The site on this ETS domain-containing protein from Helobdella robusta posed a problem of mixed chemistry. Exposed aliphatic and aromatic side chains lay among polar and charged ones, so a binder had to cover greasy surface without leaving polar groups stranded away from water.

Target sequence: GCSGQIQLWQFLLELLSDAGNSNFISWEGDGGEFKLVDPDEVARKWGEKKSKPNMNYDKLSRALRYYYDKNIMAKVQGKRYAYKFDFVGLAQALQPPSTNG

Starting nanobody (VHH) sequence: QVQLQESGGGVVGPGGSLRLACAFSGRTDGILIIAWFRQTPGEERDFVAAITWRIGKASYGDFVEGRFTITRDNAKNTVNLQMNFLKPEDTADYYCAAIAKVSPTRWALYWGQGTQVTVSS

This is the structural model for those sequences.
Amino acid sequence: GCSGQIQLWQFLLELLSDAGNSNFISWEGDGGEFKLVDPDEVARKWGEKKSKPNMNYDKLSRALRYYYDKNIMAKVQGKRYAYKFDFVGLAQALQPPSTNG
Amino acid sequence: QVQLQESGGGVVGPGGSLRLACAFSGRTDGILIIAWFRQTPGEERDFVAAITWRIGKASYGDFVEGRFTITRDNAKNTVNLQMNFLKPEDTADYYCAAIAKVSPTRWALYWGQGTQVTVSS
């Protein structure tokens, strides 16, 4: 397949940018917080996007943990299925690879 | 390419207000998020506020504490930052940034040139 595949954090932002998706994913709270309102549906859509029919929330949530070390997002403590984007980290993740600052 | 131009910076006394604007042009159909950052000399850039372009959901940095309001005008391709109750600590260069989808799989970040805000007596 083509190598230019969308990253999971980008996919979630695309979903969050469309109010029609609020039944299964939505912005909540403050500071970039969002909730997987229907985590199984989010995982199903991610699997469709990646042609992975066995995708489920357990696998998706495991992939999201990768972003904690990258400062792209964090888990919201005490809230099930809630995560928070880190906008400084997102900006850093999008900088061109050859840019030294 | 997305081009960003900030305006509205200046000098104001403590407790004063300023309204920053970010006008963007070019390939704007892929824009997902417009954000403001600020930077003081010798420090890293700090997150001020962000707004989702199509939905209008606003997010703020902790230090804002209700003093700033980010808004968007889709018709004019602009985002504004209303800054009230300004403190000397708010003195910084303020940068507008756009997170945009460039292709189905590639995203990019575009920065404006910055506008200086100085809060002094």
């Amino acid at each position: 397949g083509c190598s230019g595949q969308i990253q999971l954090w980008q996919f979630l932002l695309e979903l969050l940018s469309d109010a029609g998706n609020s039944n299964f994913i939505s912005w909540e709270g403050d500071g970039g917080e969002f909730k997987l309102v229907d985590p199984d549906e989010v995982a199903r859509k991610w699997g469709e996007k990646k042609s992975k029919p066995n995708m489920n929330y357990d696998k998706l949530s495991r992939a999201l943990r990768y972003y904690y070390d990258k400062n792209i997002m964090a888990k919201v403590q005490g809230k099930r299925y809630a995560y928070k984007f880190d906008f400084v980290g997102l900006a850093q993740a999008l900088q061109p690879p050859s840019t030294n600052g | 390419q997305v081009q960003l131009q900030e305006s509205g910076g200046g000098v104001v006394g403590p407790g004063g207000s300023l309204r920053l604007a970010c006008a963007f042009s070019g390939r704007t159909d892929g824009i997902l998020i417009i954000a403001w950052f600020r930077q003081t000399p010798g420090e890293e850039r700090d997150f001020v506020a962000a707004i989702t372009w199509r939905i209008g959901k606003a997010s703020y940095g902790d230090f804002v504490e209700g003093r700033f309001t980010i808004t968007r005008d889709n018709a004019k391709n602009t985002v504004n930052l209303q800054m009230n109750f300004l403190k000397p600590e708010d003195t910084a260069d303020y940068y507008c940034a756009a997170i945009a989808k460039v292709s189905p799989t590639r995203w990019a970040l575009y920065w404006g040139q910055g506008t200086q805000v100085t809060v002094s007596s």

Numbering runs sequentially along each chain, without an antibody scheme. All structures and outcomes here came from computation, and none from measurement.

## Candidate 1: position 105

Thr105→Leu, in CDR3, ranked about the same as the starting design, which remained the running best. Threonine had rested against the target's Gly4 and Gln5, while leucine kept only Gly4. This loop apparently offered little for a greasier side chain to bury.

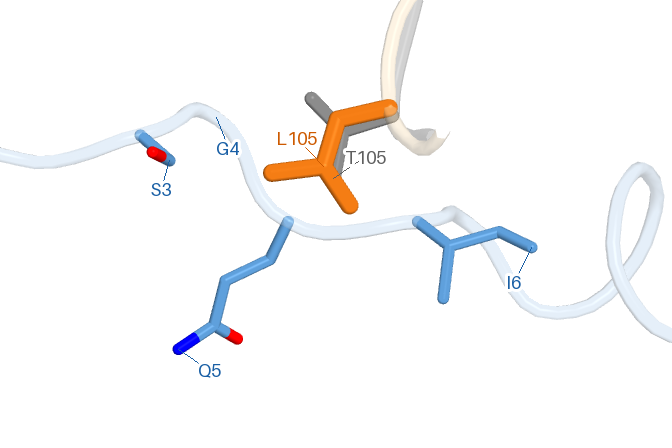
Thr105→Leu beside target Ser3, Gly4, Gln5 and Ile6, with the old side chain gray, the new one orange and the target blue. Here and below, any dashes link polar atoms that lie close in one sampled model; the text follows the consensus of the predictions, so the two can differ.

## Candidate 2: position 101

Lys101→Ser, in CDR3, was predicted to destabilize the complex severely and was dropped. The lysine had formed a salt bridge with the target's Glu14. Serine has neither the charge nor the reach for that, which probably explains why no reliable binding pose emerged.

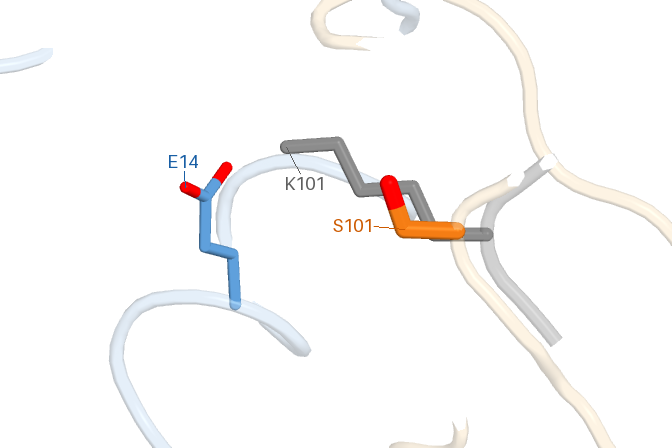
Lys101→Ser with target Glu14.

## Candidate 3: position 104

Pro104→Val, also in CDR3, left the ranking essentially unchanged and was not kept. Both side chains only grazed the target's Ile6, so there was little packing to gain or lose.

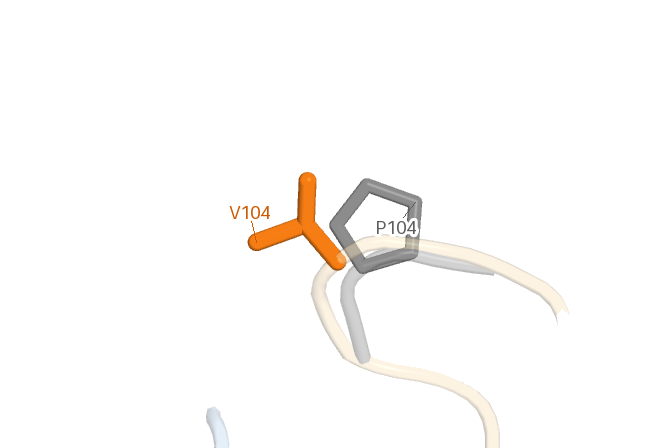
Pro104→Val, with no target residue near enough to draw.

## Candidate 4: position 107

Trp107→Tyr gave what was expected to be a weaker binder, so tryptophan stayed. This CDR3 indole had lain across the target's helical Trp9, Gln10, Leu13 and Glu14. Tyrosine packed only on Gln10, hydrogen-bonding to its backbone and to Glu14, while the binder's Leu32 picked up Leu13. The new polar bonds seemingly could not repay the loss of a broad aromatic face.

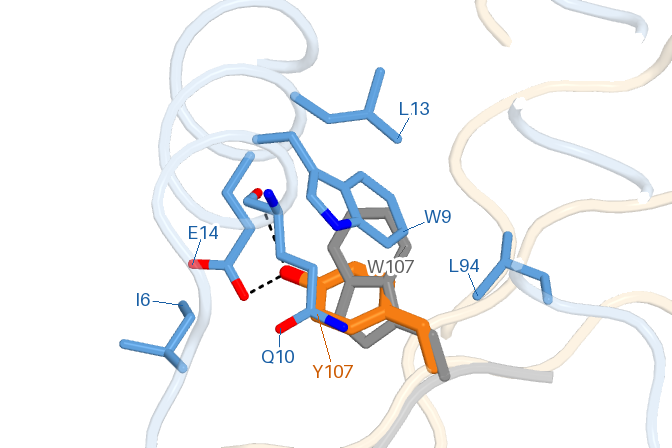
Trp107→Tyr among target Ile6, Trp9, Gln10, Leu13, Glu14 and Leu94.

## Candidate 5: position 99

Ile99→Ser, in CDR3, ranked far worse and was discarded. Isoleucine had packed against the target's Leu94, whereas serine merely brushed Leu94 and Gln10. The pose shifted: the binder's Phe37 left Phe87 and Val88 for Gln95, and its Ala50 also lost Phe87, despite new contacts from its Phe47 and Ser59. The hydrophobic side chain probably helped hold the whole interface in register.

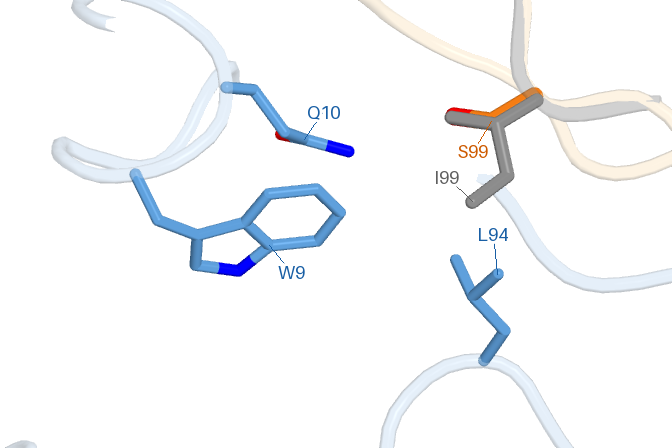
Ile99→Ser near target Trp9, Gln10 and Leu94, with the old binder laid onto the new pose.

## Candidate 6: position 109

Leu109→Ile was predicted to stabilize the complex and became the running best. This CDR3 residue kept its contacts with the target's Ala91 and Leu94 and added Gln95. The two isomers are similarly hydrophobic, so the gain presumably came from shape, with branching nearer the backbone fitting the end of this helix better.

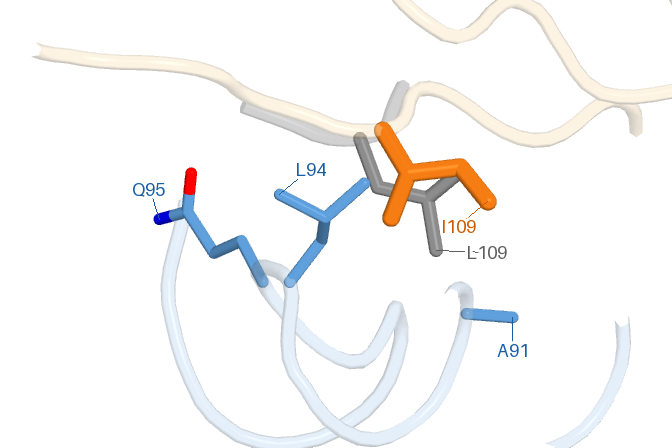
Leu109→Ile against target Ala91, Leu94 and Gln95.

## Candidate 7: position 104

Pro104→Ala was expected neither to help nor to hurt, and proline was retained. Alanine skimmed the target's Ile6 just as proline had. The binder's Thr105 lost a hydrogen bond to the backbone of target Gly4, at no evident cost.

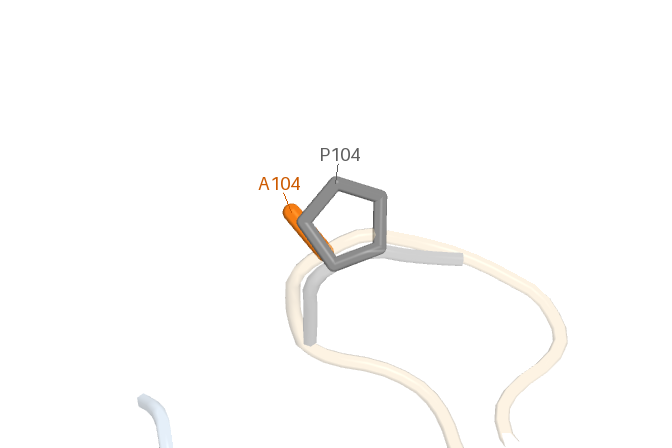
Pro104→Ala, with no target residue within drawing range.

## Candidate 8: position 99

With Ile99→Thr, the nanobody was expected to be a much weaker binder, and the replacement was dropped. No dependable pose was found. Threonine shares isoleucine's β-branch but is smaller and polar, suggesting, as serine had, that the target's Leu94 needed a substantial nonpolar partner.

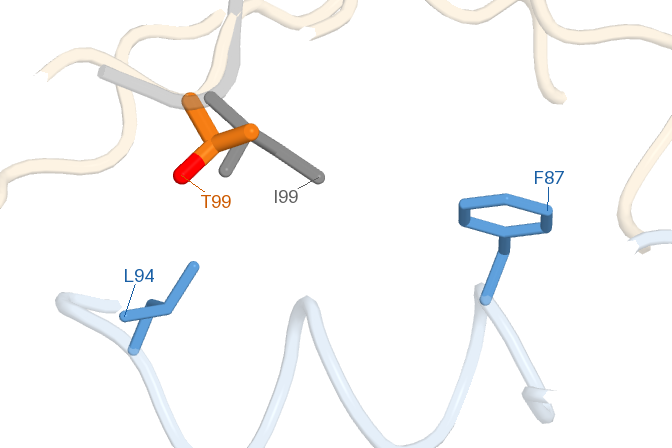
Ile99→Thr near target Phe87 and Leu94, with the variant laid onto the earlier design's pose.

## Candidate 9: position 108

Ala108→Ser, in CDR3, made no appreciable difference to the ranking and was not carried forward. Either residue sat at the fringe of the target's Leu94, where an added hydroxyl seemed harmless.

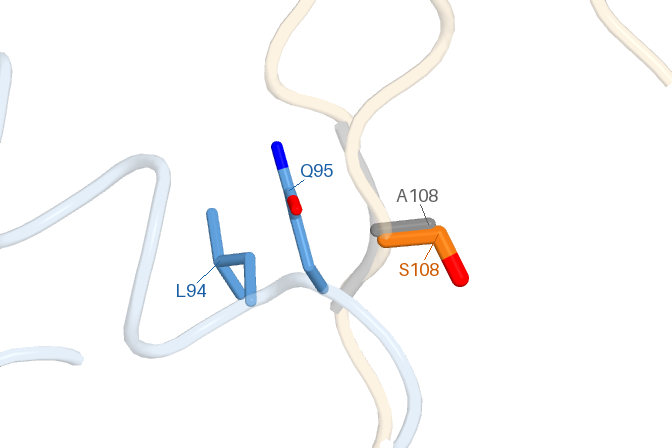
Ala108→Ser beside target Leu94 and Gln95.

## Candidate 10: positions 99 and 109

Ile99→Val and Ile109→Ser together were predicted to destabilize the complex greatly, and neither was kept. Valine still met the target's Leu94, but serine traded the packing on Ala91, Leu94 and Gln95 for hydrogen bonds to the backbones of Cys2 and Leu94. The pose moved, taking the binder's Phe37 from Val88 to Leu94 and its Thr105 off Gly4. Thinning the hydrophobic cover was a plausible cause, though the blame could not be divided.

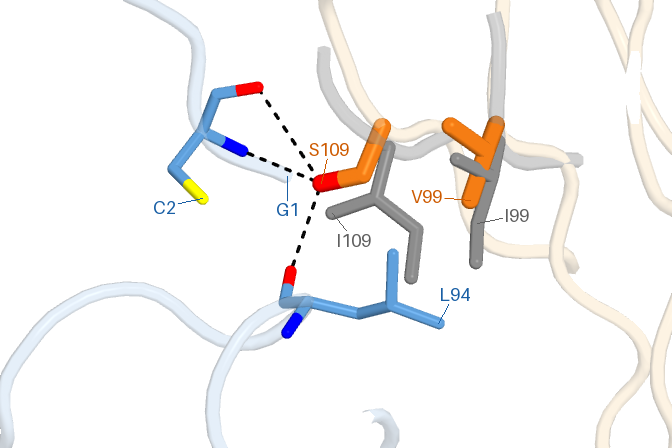
Ile99→Val and Ile109→Ser near target Gly1, Cys2 and Leu94, with the old binder laid onto the new pose.

## Candidate 11: positions 32 and 99

Leu32→Glu, in CDR1, combined with Ile99→Lys, ranked far below the running best and yielded no trustworthy pose. Both were discarded. Leucine had made only glancing contact with the target's Ser17, while lysine replaced the nonpolar partner of Leu94 with a charge. A penalty there would fit the other results at position 99, but the glutamate may have contributed.

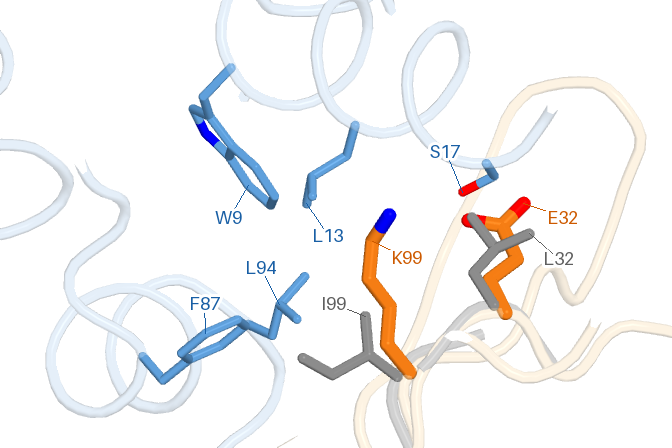
Leu32→Glu and Ile99→Lys near target Trp9, Leu13, Ser17, Phe87 and Leu94, with the variant laid onto the earlier design's pose.

## Candidate 12: position 54

Arg54→Lys, in CDR2, left predicted stability about where it was, and arginine stayed. The exchange preserved the positive charge, and neither side chain did more than brush the target's Ser17.

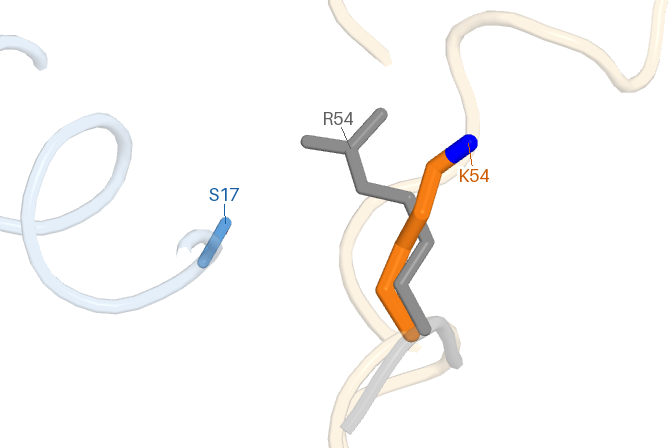
Arg54→Lys beside target Ser17.

## Candidate 13: position 50

Ala50→Ile, in CDR2, ranked level with the running best and was not adopted. Both residues packed on the target's Phe87. Nearby contacts reshuffled: the binder's Ile33 gained Leu13 and its Tyr60 gained Asp30, while its Ile109 lost Gln95. There seemed to be room for extra bulk, but no net reward.

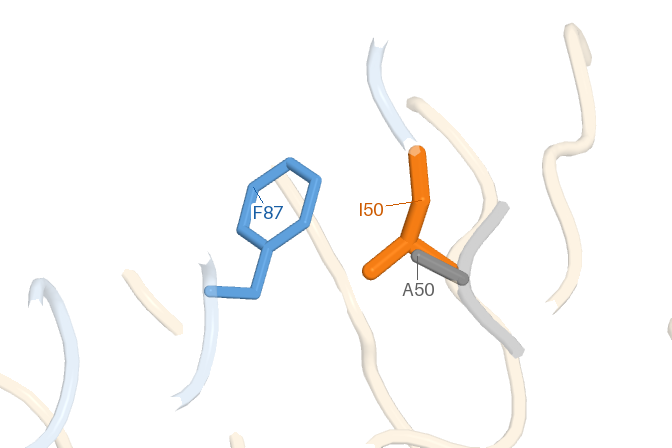
Ala50→Ile against target Phe87.

## Candidate 14: position 109

Ile109→Tyr was expected to hurt, and isoleucine remained. The ring kept the target's Ala91 and Leu94 and exchanged Gln95 for Leu90, but the binder's Ile99 lost its packing on Leu94. The larger side chain may have reached further at its neighbour's expense.

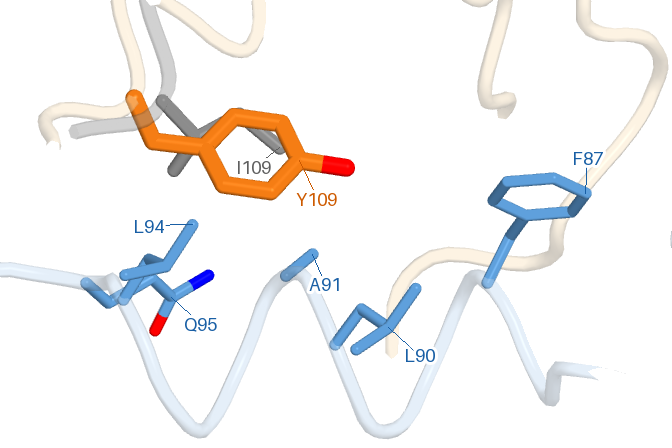
Ile109→Tyr among target Phe87, Leu90, Ala91, Leu94 and Gln95.

## Candidate 15: position 52

Thr52→Ile, in CDR2, produced what was expected to be a stronger binder and joined Ile109 in the running best. Threonine had packed on the target's strand residue Trp27; isoleucine did so and also reached Ser17. The binder's Ile33 gained Leu13 and its Tyr60 gained Asp30, while its Ile109 lost Gln95. Those same shifts had brought no benefit with Ala50→Ile, so better nonpolar filling beside Trp27 was the likelier explanation.

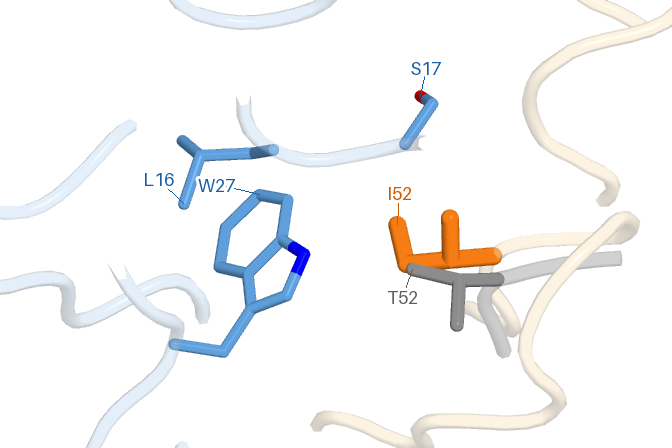
Thr52→Ile with target Leu16, Ser17 and Trp27.

## Candidate 16: position 52

Ile52→Leu ranked worse and was set aside. Leucine held the target's Trp27 but missed Ser17, and the binder's Tyr60 lost both its packing and its backbone hydrogen bond with target Asp30. Hydrophobicity alone was apparently insufficient: isoleucine seemed to combine the right length with the right branch point.

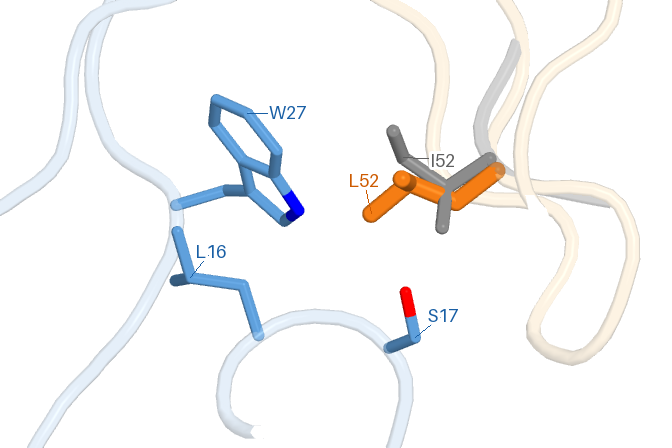
Ile52→Leu with target Leu16, Ser17 and Trp27.

## Candidate 17: positions 54 and 106

Arg54→Leu and Arg106→Leu together had no clear predicted effect on stability, and neither was retained. Position 54 still only skirted the target's Ser17, and position 106, in CDR3, had no persistent target contact before or after. Unlike Lys101, these positive charges appeared dispensable.

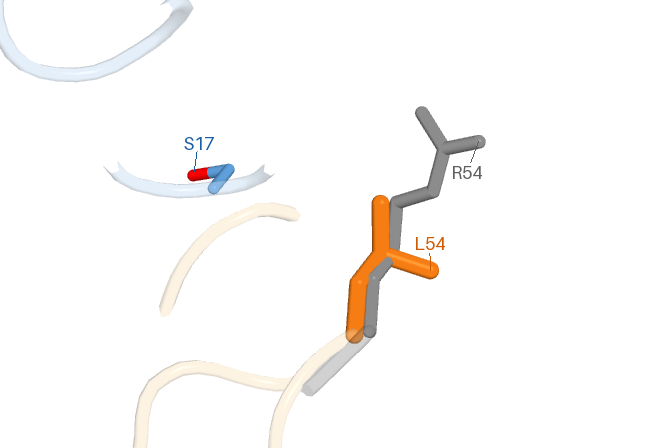
Arg54→Leu beside target Ser17.

## Candidate 18: positions 33 and 57

Ile33→Thr, in CDR1, with Lys57→His, in CDR2, was predicted to stabilize the complex, and both entered the running best. Threonine largely withdrew from the target's Leu13 and Phe87, on which isoleucine had packed, while histidine kept lysine's contact with Trp27. An imidazole can sit well against an indole, but the contacts did not explain the gain, and neither replacement was tried alone.

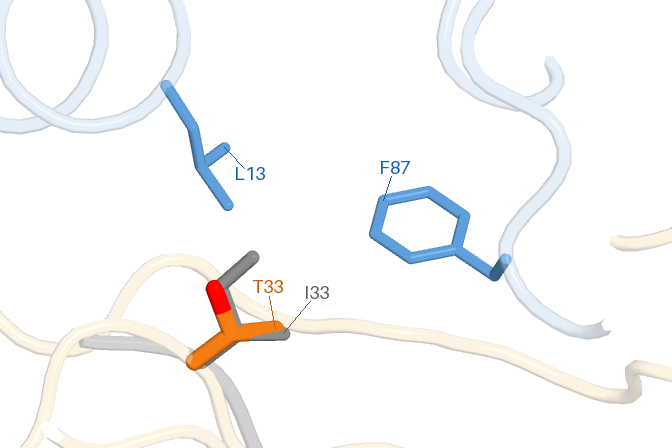
Ile33→Thr near target Leu13 and Phe87.

## Candidate 19: positions 52 and 105

Ile52→Trp paired with Thr105→Lys was expected to hurt badly, and both were dropped. Tryptophan kept the target's Trp27 and reached Leu13 and Phe87 but gave up Ser17. Lysine exchanged packing on Gly4 for fleeting contact along target Cys2 to Gln5. New contacts from the binder's Ser59 to Phe87 and its Ile109 to Gln95 did not compensate. The indole may have been too bulky, though the lysine could not be cleared.

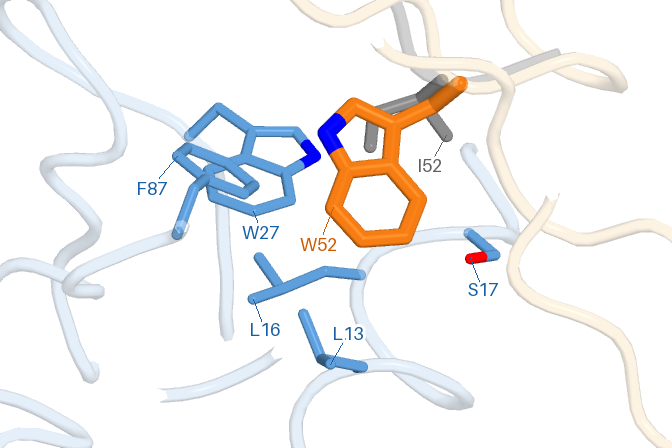
Ile52→Trp among target Leu13, Leu16, Ser17, Trp27 and Phe87.

## What the target asked of a binder

The best design overall was candidate 18, carrying Ile33→Thr, Thr52→Ile, Lys57→His and Leu109→Ile. It ranked far better than the start, and its interface was predicted with confidence.

Final sequence: QVQLQESGGGVVGPGGSLRLACAFSGRTDGILTIAWFRQTPGEERDFVAAIIWRIGHASYGDFVEGRFTITRDNAKNTVNLQMNFLKPEDTADYYCAAIAKVSPTRWAIYWGQGTQVTVSS

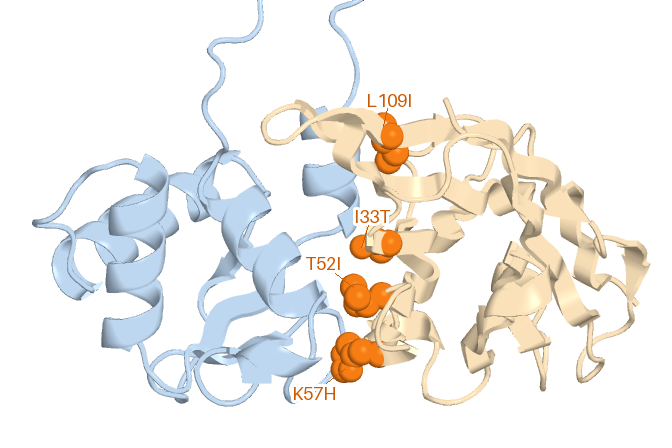
The whole final complex, with the target pale blue, the binder pale orange and the side chains that differ from the start as orange spheres.

The predictions favored compact hydrophobic cover for the target's helix around Ala91 and Leu94, supplied by the binder's Ile99 and Ile109. On the helix from Trp9 to Glu14, they favored the broad ring of binder Trp107 and the long, positive Lys101 opposite Glu14. Between target Ser17 and Trp27 they preferred isoleucine at position 52. His57 also lay against Trp27, though its benefit was seen only together with Thr33.

The binder's framework completed the modelled interface, with Phe37 and Phe47 on target Phe87, Trp111 on Ala91, Tyr60 hydrogen-bonded through its backbone to Asp30, and Asp62 salt-bridged to Lys84. These positions were never varied. Binder positions 50, 54, 104, 106 and 108 tolerated what was tried without gain, as did leucine at 105.

The predictions argued against small polar residues at binder position 99, removal of the charge at 101, a smaller ring at 107, tyrosine at 109 and leucine at 52. They favored close-fitting nonpolar side chains, and did not reward giving up that packing for extra hydrogen bonds.